# Minibinder design against an ArsC family reductase

The target was an ArsC family reductase from a Gammaproteobacteria bacterium, possibly a single domain of the full protein. Its site was a patch of helices and adjoining loops, with exposed hydrophobic side chains bordered by charged ones.

Target sequence: MLTIYGIPNCDTCRKARKWLEQNSVQHQFHDVRVDGLDIETLTRWADRSDWKELLNTRSLTWRKIPQADREDIAMGSAISLMLMQPTLIKRPILECEEFIAIGFTPEQYEKLIG

Starting binder, 85 residues: GAAEDAFREIRKLRDRRVRRLFRRYLRRLDRLIRAGDYAEFLRVFFRFVEEMNRLLGSASDDDVDLVRDLMMALYLEVMRRRRAQ

Here is the predicted structure of the unmutated complex.
Amino acid sequence: MLTIYGIPNCDTCRKARKWLEQNSVQHQFHDVRVDGLDIETLTRWADRSDWKELLNTRSLTWRKIPQADREDIAMGSAISLMLMQPTLIKRPILECEEFIAIGFTPEQYEKLIG
Amino acid sequence: GAAEDAFREIRKLRDRRVRRLFRRYLRRLDRLIRAGDYAEFLRVFFRFVEEMNRLLGSASDDDVDLVRDLMMALYLEVMRRRRAQ
């Protein structure tokens, strides 16, 4: 089963979902803000990718964190922050048994699914 | 600190289940902060986050936002205290 994780009102998430629908790709949507995430899922993503690539450092949420608290952030702390504030996670995340993809471009999805 | 602020702010939570869960954990978390037991704080805190997330699925957006802001403040204060130790 292919799962796309994100936030419904995110433009990139909408584009990714539209691409999947237009290409008849069966998938489930998981709203990371409302439905949350567990530590097992975040740890799996960190293991399947580079945990730094998961962090949405361009987000308003990240920029609200004082620089002193951001500067020396370790993996465990980053995972804990993402667990507490899912908007700190880059979106969308597309996951199935075969791969994980962070973000969306049509070219990326074409290579992975097409 | 962040625990004192949280005790005051949780009164604004509309959902009784969310408010009661937060208060129950906050008492324990506050004791751990005062004792300087930050390793146990983190273990209890992650359990709290997981239990709370199960309730937040049915809570109002305002409650969700407040809970997550307060959880972030508690976490960051403990990280600052642990680093200073």
């Amino acid at each position: 089963m292919l799962t796309i994780y994100g936030i419904p009102n995110c433009d990139t998430c909408r584009k990714a979902r539209k691409w999947l629908e237009q290409n008849s790709v069966q998938h489930q949507f998981h709203d990371v803000r409302v439905d949350g995430l567990d530590i097992e899922t975040l740890t799996r993503w960190a293991d399947r990718s580079d945990w730094k690539e998961l962090l949405n450092t361009r987000s308003l949420t990240w920029r609200k964190i004082p620089q002193a608290d951001r500067e020396d952030i370790a993996m465990g702390s980053a995972i804990s922050l993402m667990l507490m504030q899912p908007t700190l996670i880059k979106r969308p995340i597309l996951e199935c048994e075969e791969f994980i993809a962070i973000g969306f471009t049509p070219e990326q999805y074409e290579k992975l699914i097409g | 600190g962040a625990a004192e602020d949280a005790f005051r702010e949780i009164r604004k939570l509309r959902d009784r289940r969310v408010r009661r869960l937060f208060r129950r954990y906050l008492r324990r978390l506050d004791r751990l902060i005062r004792a300087g037991d930050y390793a146990e704080f983190l273990r209890v805190f992650f359990r709290f986050v997981e239990e709370m997330n199960r309730l937040l699925g049915s809570a109002s957006d305002d409650d969700v936002d407040l809970v997550r802001d307060l959880m972030m403040a508690l976490y960051l204060e403990v990280m600052r205290r642990r680093r200073a130790q």

The binder initially used helices 3 and 4 to cover target Ser80, Leu81, Leu83 and Met84, reaching out to target Arg33 and Asp69. All structures and changes in binding described here were computed, and none was measured. Each variant was made from the best design so far and compared with it, and every substitution refers to the binder.

## Helix 4 by target Asp69 and Leu81

The p.Leu76Ile variant was a poorer predicted binder than the starting design. Leu76, in helix 4, had rested against target Asp69, and with isoleucine the binder could not be placed reliably. Isoleucine branches closer to the backbone, which may have suited the helix or this contact less well.

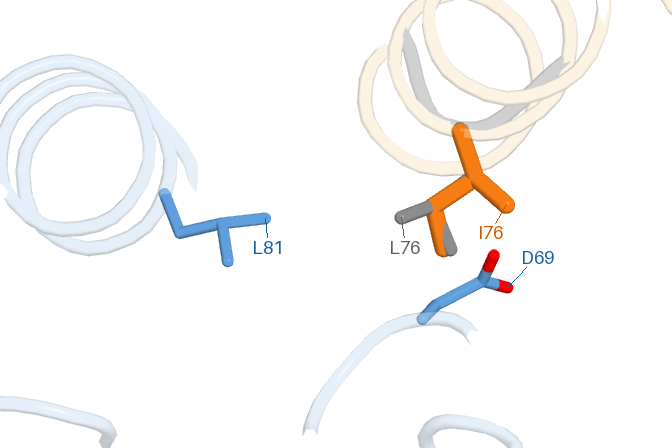
Close-up of p.Leu76Ile laid onto the earlier design's pose near target Asp69 and Leu81, with the old side chain gray, the new one orange and target residues blue. Only one of the repeated predictions is pictured each time, with dashes for its possible hydrogen bonds; a bond that most other predictions lack is treated as absent in the text.

With p.Met72Gly, the design became a far poorer predicted binder. Met72, a turn earlier in helix 4, had lain against target Leu81 and Gln85, and the variant had no dependable pose. Glycine probably both emptied that space and weakened the helix.

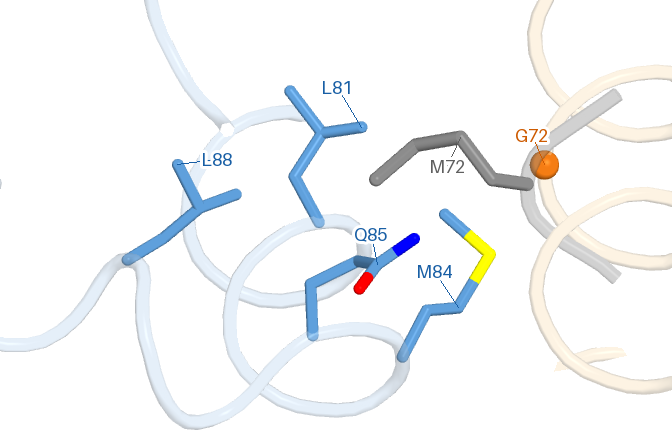
Position 72 in p.Met72Gly, with target Leu81, Met84, Gln85 and Leu88.

Introducing p.Arg80Glu gave a poorer predicted binder. Arg80, further along helix 4, had made no consistent target contact, yet the variant's placement was uncertain. No lost contact explained this, though a new negative charge near target Asp69 may have been unfavorable.

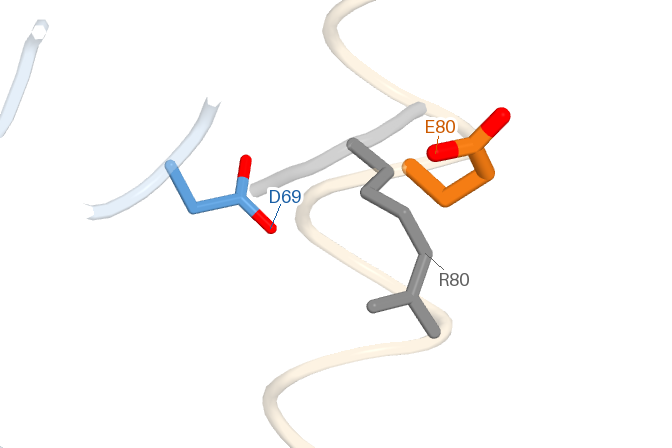
The p.Arg80Glu substitution beside target Asp69.

## Helix 3 and the following loop

The p.Phe46Leu variant was a better predicted binder and became the best design so far. In helix 3, phenylalanine had contacted target Ser80 and Leu83, whereas leucine met target Ile39. Binder Asn53 and Arg68 gained hydrogen bonds to the backbone of target Leu37 and Met84, respectively, and binder Arg80 reached target Asp69. The smaller side chain may have let both helices settle more favorably.

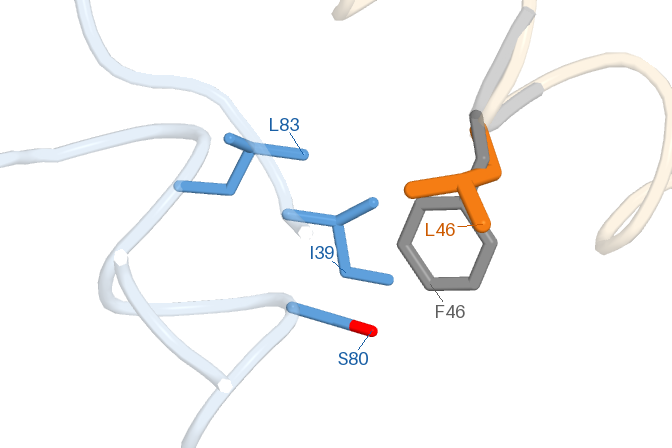
Close-up of p.Phe46Leu among target Ile39, Ser80 and Leu83.

Together, p.Glu51Arg and p.Ser60Pro produced a better predicted binder, and both were carried forward. Neither position, in helix 3 and the following loop respectively, touched the target consistently before or after. Binder Asn53 moved its hydrogen bond from the backbone of target Leu37 to that of Leu83. A backbone hydrogen bond from binder Gly57 to target Val34 disappeared, as did the salt bridge from binder Asp65 to target Arg33. The benefit was presumably indirect and could not be assigned to either substitution.

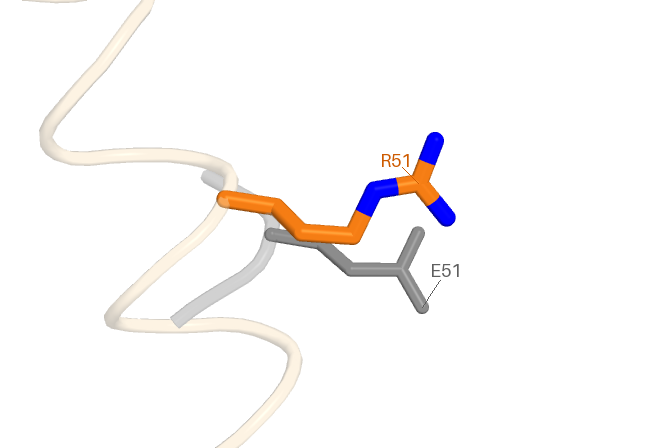
The p.Glu51Arg substitution, with no target residue close enough to be drawn.

## From target Asp69 to Met84

A poorer predicted binder resulted from p.Arg83Gln. Arg83, near the end of helix 4, had formed a salt bridge with target Asp69, while glutamine made no lasting contact. Losing the positive charge opposite that carboxylate was the likely cost.

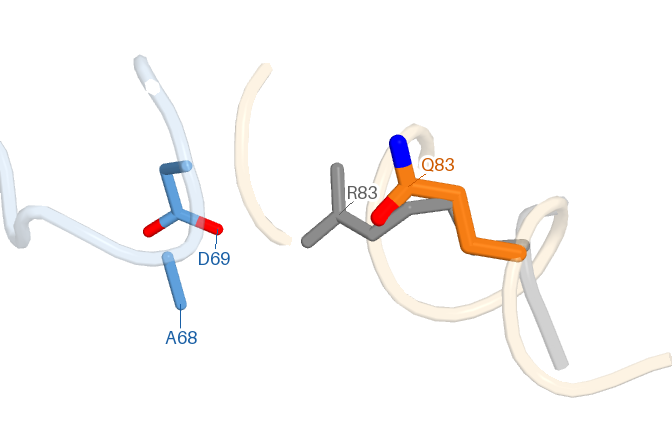
Position 83 in p.Arg83Gln, next to target Ala68 and Asp69.

The variant combining p.Val49Phe and p.Asp69Thr was a much poorer predicted binder. Binder Val49, in helix 3, had sat against target Leu83 and Met84, while binder Asp69, in helix 4, only grazed target Gln85. No reliable pose emerged. Phenylalanine may have crowded a space suited to valine, but the two effects were not separated.

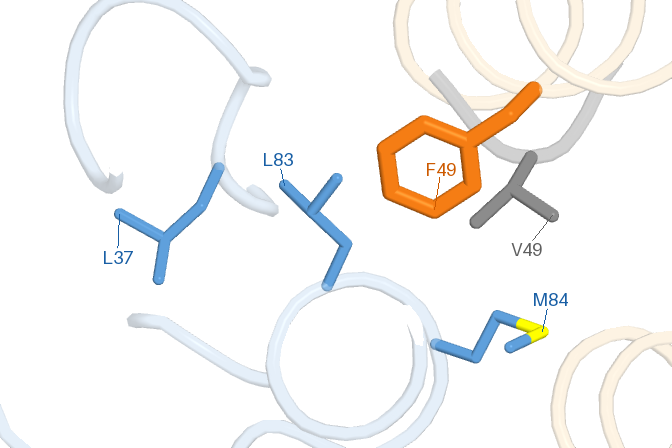
Close-up of p.Val49Phe with target Leu37, Leu83 and Met84.

Substituting p.Met71Ala made the design a far poorer predicted binder. In helix 4, methionine and alanine alike made only marginal contact with target Met84. However, binder Arg68 lost its hydrogen bond to the Met84 backbone, and binder Arg80 no longer rested on target Asp69. Bulk at position 71 may therefore have helped to seat the helix.

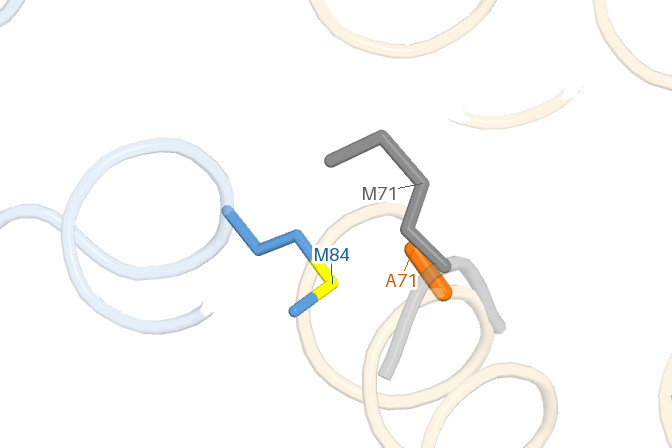
The p.Met71Ala substitution opposite target Met84.

The p.Met72Phe variant was a much poorer predicted binder. Phenylalanine kept methionine's contacts with target Leu81 and Gln85 and added Ile65. Further along the helix, binder Leu76 and Arg80 lost contact with target Asp69, including the Arg80 salt bridge. The rigid ring may have displaced the helix where flexible methionine had fitted.

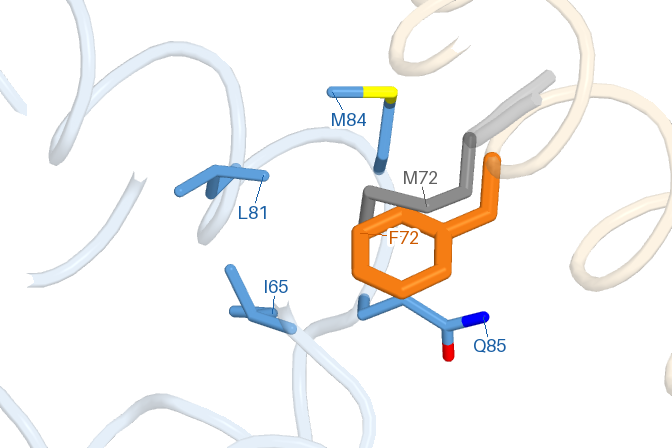
Close-up of p.Met72Phe among target Ile65, Leu81, Met84 and Gln85.

Pairing p.Asn53Asp with p.Met71Lys gave a far poorer predicted binder. Binder Asn53 had hydrogen-bonded to the backbone of target Leu83, and Met71 had brushed target Met84. The variant could not be positioned with confidence. Aspartate cannot donate a hydrogen bond to a backbone carbonyl, and lysine brought charge toward a hydrophobic side chain, so either could have contributed.

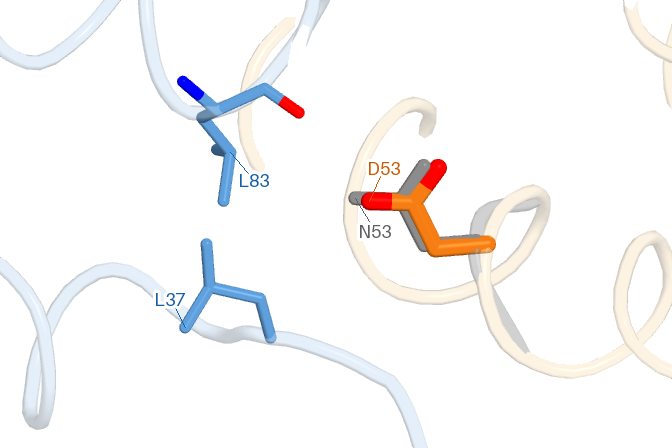
The p.Asn53Asp substitution laid onto the earlier design's pose, with target Leu37 and Leu83.

## Helix 3 by target Asp38 and Ile39

With p.Glu50Tyr, the design was a much poorer predicted binder. Glu50, in helix 3, had lain against target Asp38 and Leu83 and hydrogen-bonded to the backbone of target Ile39. Tyrosine kept none of these contacts. A compact carboxylate probably suited the backbone NH group in a way that a bulky ring could not.

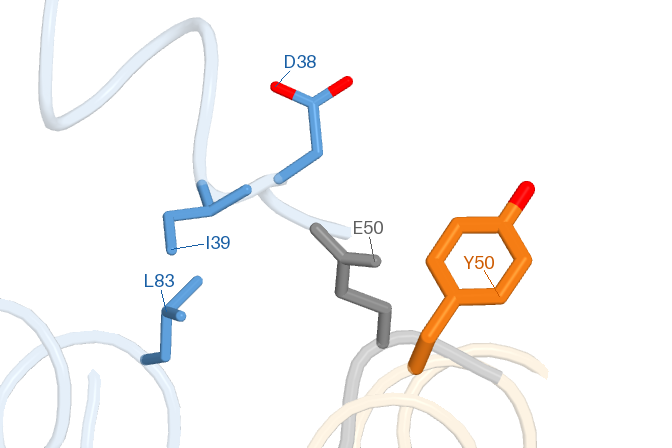
Position 50 in p.Glu50Tyr, with target Asp38, Ile39 and Leu83.

Reversing the charge through p.Glu50Arg yielded a far poorer predicted binder. Although target Asp38 offered a possible partner, arginine made no stable contact. Its side chain cannot accept a hydrogen bond, which suggested that glutamate's link to the Ile39 backbone mattered more than charge pairing.

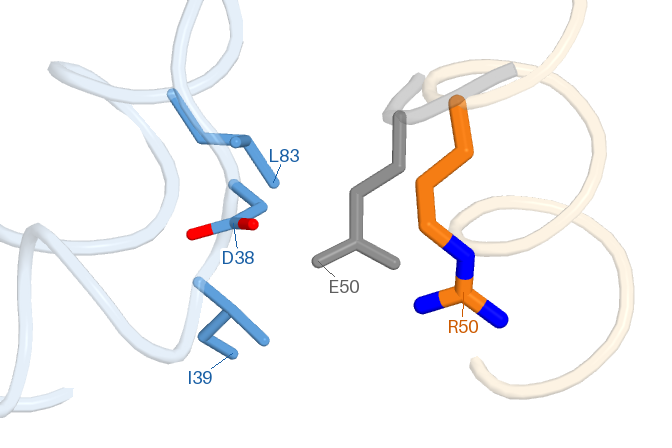
Close-up of p.Glu50Arg near target Asp38, Ile39 and Leu83.

The p.Leu46Pro variant was a poorer predicted binder. Leu46 had by now settled against target Ser80, while proline touched target Ile39 instead. Contact with Ile39 was apparently not enough by itself, and proline may have distorted helix 3 because it lacks a backbone NH.

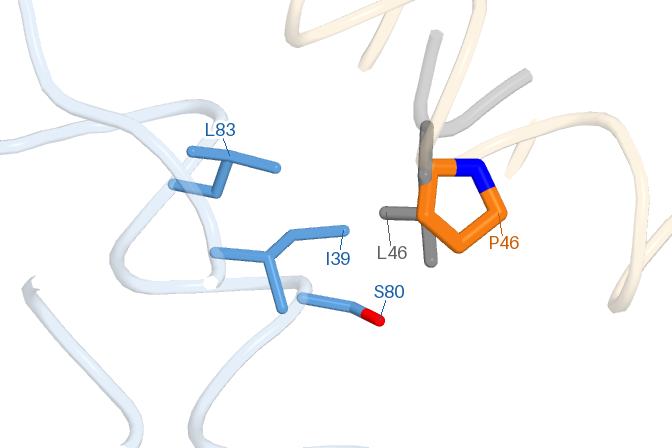
The p.Leu46Pro substitution among target Ile39, Ser80 and Leu83.

## The two edges of the site

A far poorer predicted binder came from combining p.Arg68Asn and p.Leu76His in helix 4. Binder Arg68 had hydrogen-bonded to the backbone of target Met84, made a backbone hydrogen bond with Gln85, and lain along Gln85 and Pro86. Binder Leu76 had touched target Asp69. The variant's pose was unreliable. Asparagine's shorter reach and histidine's polarity were both plausible causes, and neither was tested alone.

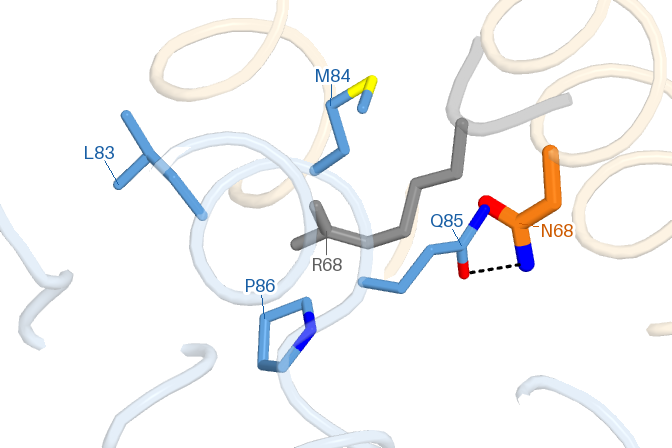
Close-up of p.Arg68Asn with target Leu83, Met84, Gln85 and Pro86.

On the helix 3 side, p.Glu50Lys made a poorer predicted binder. Lysine lost glutamate's contacts with target Asp38, Ile39 and Leu83 and, like arginine, could not accept the backbone hydrogen bond. The contacts did not explain why it cost less than arginine.

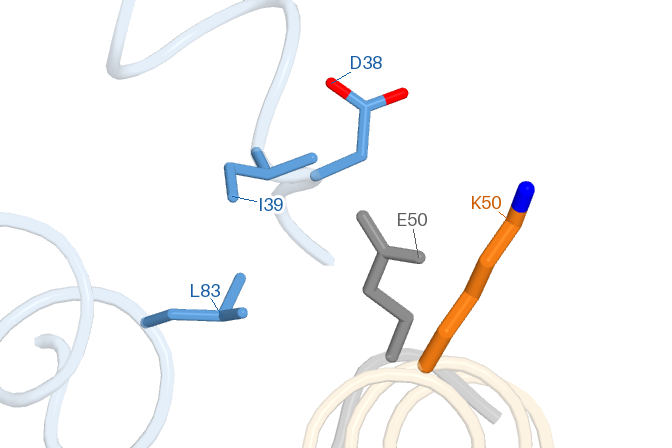
The p.Glu50Lys substitution beside target Asp38, Ile39 and Leu83.

## Helix 4 over target Met84 and Ile65

The p.Met71Tyr variant was a better predicted binder and became the best design so far. Where methionine had only skimmed target Met84, tyrosine lay against it. Binder Met72 also reached target Ile65, although binder Arg80 lost some contact with target Asp69. The broad aromatic face probably covered Met84 more fully.

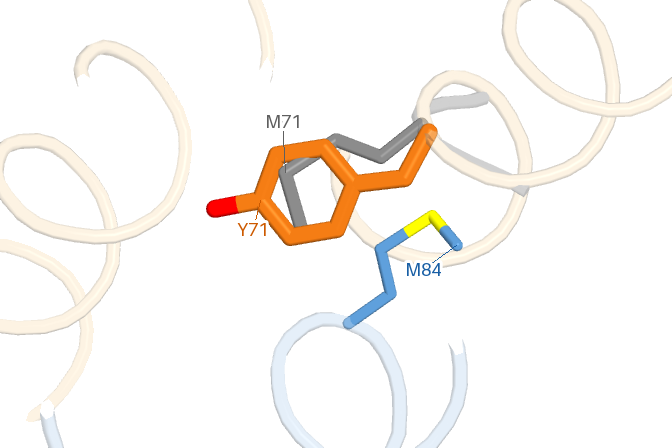
Position 71 in p.Met71Tyr, opposite target Met84.

Adding p.Leu76Phe gave a better predicted binder, and the substitution was kept. Leucine had touched only target Asp69, whereas phenylalanine also reached Ile65 and Leu81. Binder Tyr75 gave up its own contact with target Leu81. The ring seemed to fill a hydrophobic space beyond the reach of leucine and, presumably, isoleucine.

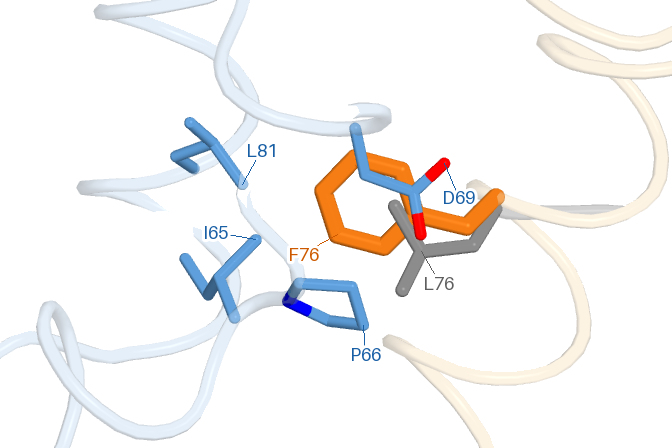
Close-up of p.Leu76Phe among target Ile65, Pro66, Asp69 and Leu81.

After p.Tyr71Ser, the design was a much poorer predicted binder. Serine made only glancing contact with target Met84, which tyrosine had covered. Binder Tyr75 gained a hydrogen bond to target Ser77, but binder Arg68 lost its backbone hydrogen bond with target Gln85 and its contact with Pro86. The salt bridge from binder Arg83 to target Asp69 also went. As with alanine, a small side chain here appeared to unsettle the helix.

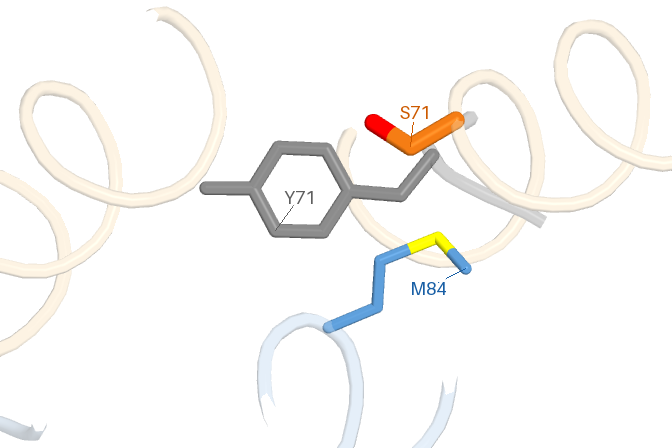
The p.Tyr71Ser substitution next to target Met84.

## The resulting complex

The best design overall carried p.Phe46Leu, p.Glu51Arg, p.Ser60Pro, p.Met71Tyr and p.Leu76Phe. It was a far better predicted binder than the starting design, and its interface was modelled with confidence.

Final binder: GAAEDAFREIRKLRDRRVRRLFRRYLRRLDRLIRAGDYAEFLRVFLRFVERMNRLLGSAPDDDVDLVRDLYMALYFEVMRRRRAQ

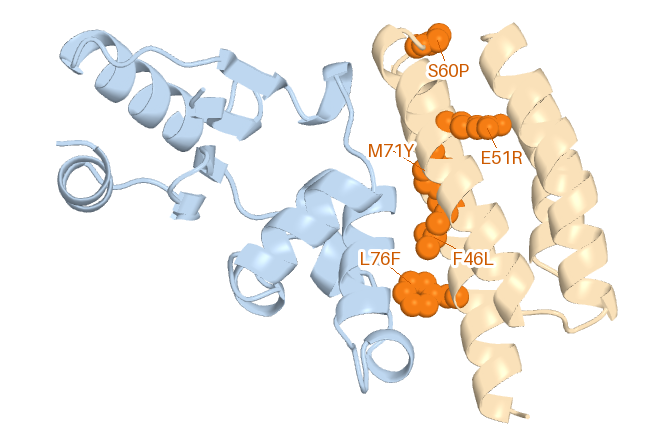
The whole final complex, with the target pale blue, the binder pale orange and side chains that differ from the start as orange spheres.

## What the target wants from a binder

The predictions favored hydrophobic cover over target Met84 and its neighbors Ile39, Ile65, Leu81 and Leu83. On the binder, this meant leucine at 46, flexible methionine at 72, and aromatic rings at 71 and 76. Binder Phe45, Val49 and Tyr75 completed the patch, although none was varied alone.

Around that patch, the favored design bonded to the target's backbone. Binder Glu50 had the clearest support, outperforming every replacement tried despite lying near the like charge of target Asp38. Binder Asn53 and Arg68 made further backbone links but were changed only in pairs. Arginines at binder positions 80 and 83 suited target Asp69.

The predictions argued against small side chains at 71, glycine or phenylalanine at 72, isoleucine at 76 and proline at 46. They also disfavored tyrosine or a positive charge at 50, and removing the positive charges facing target Asp69.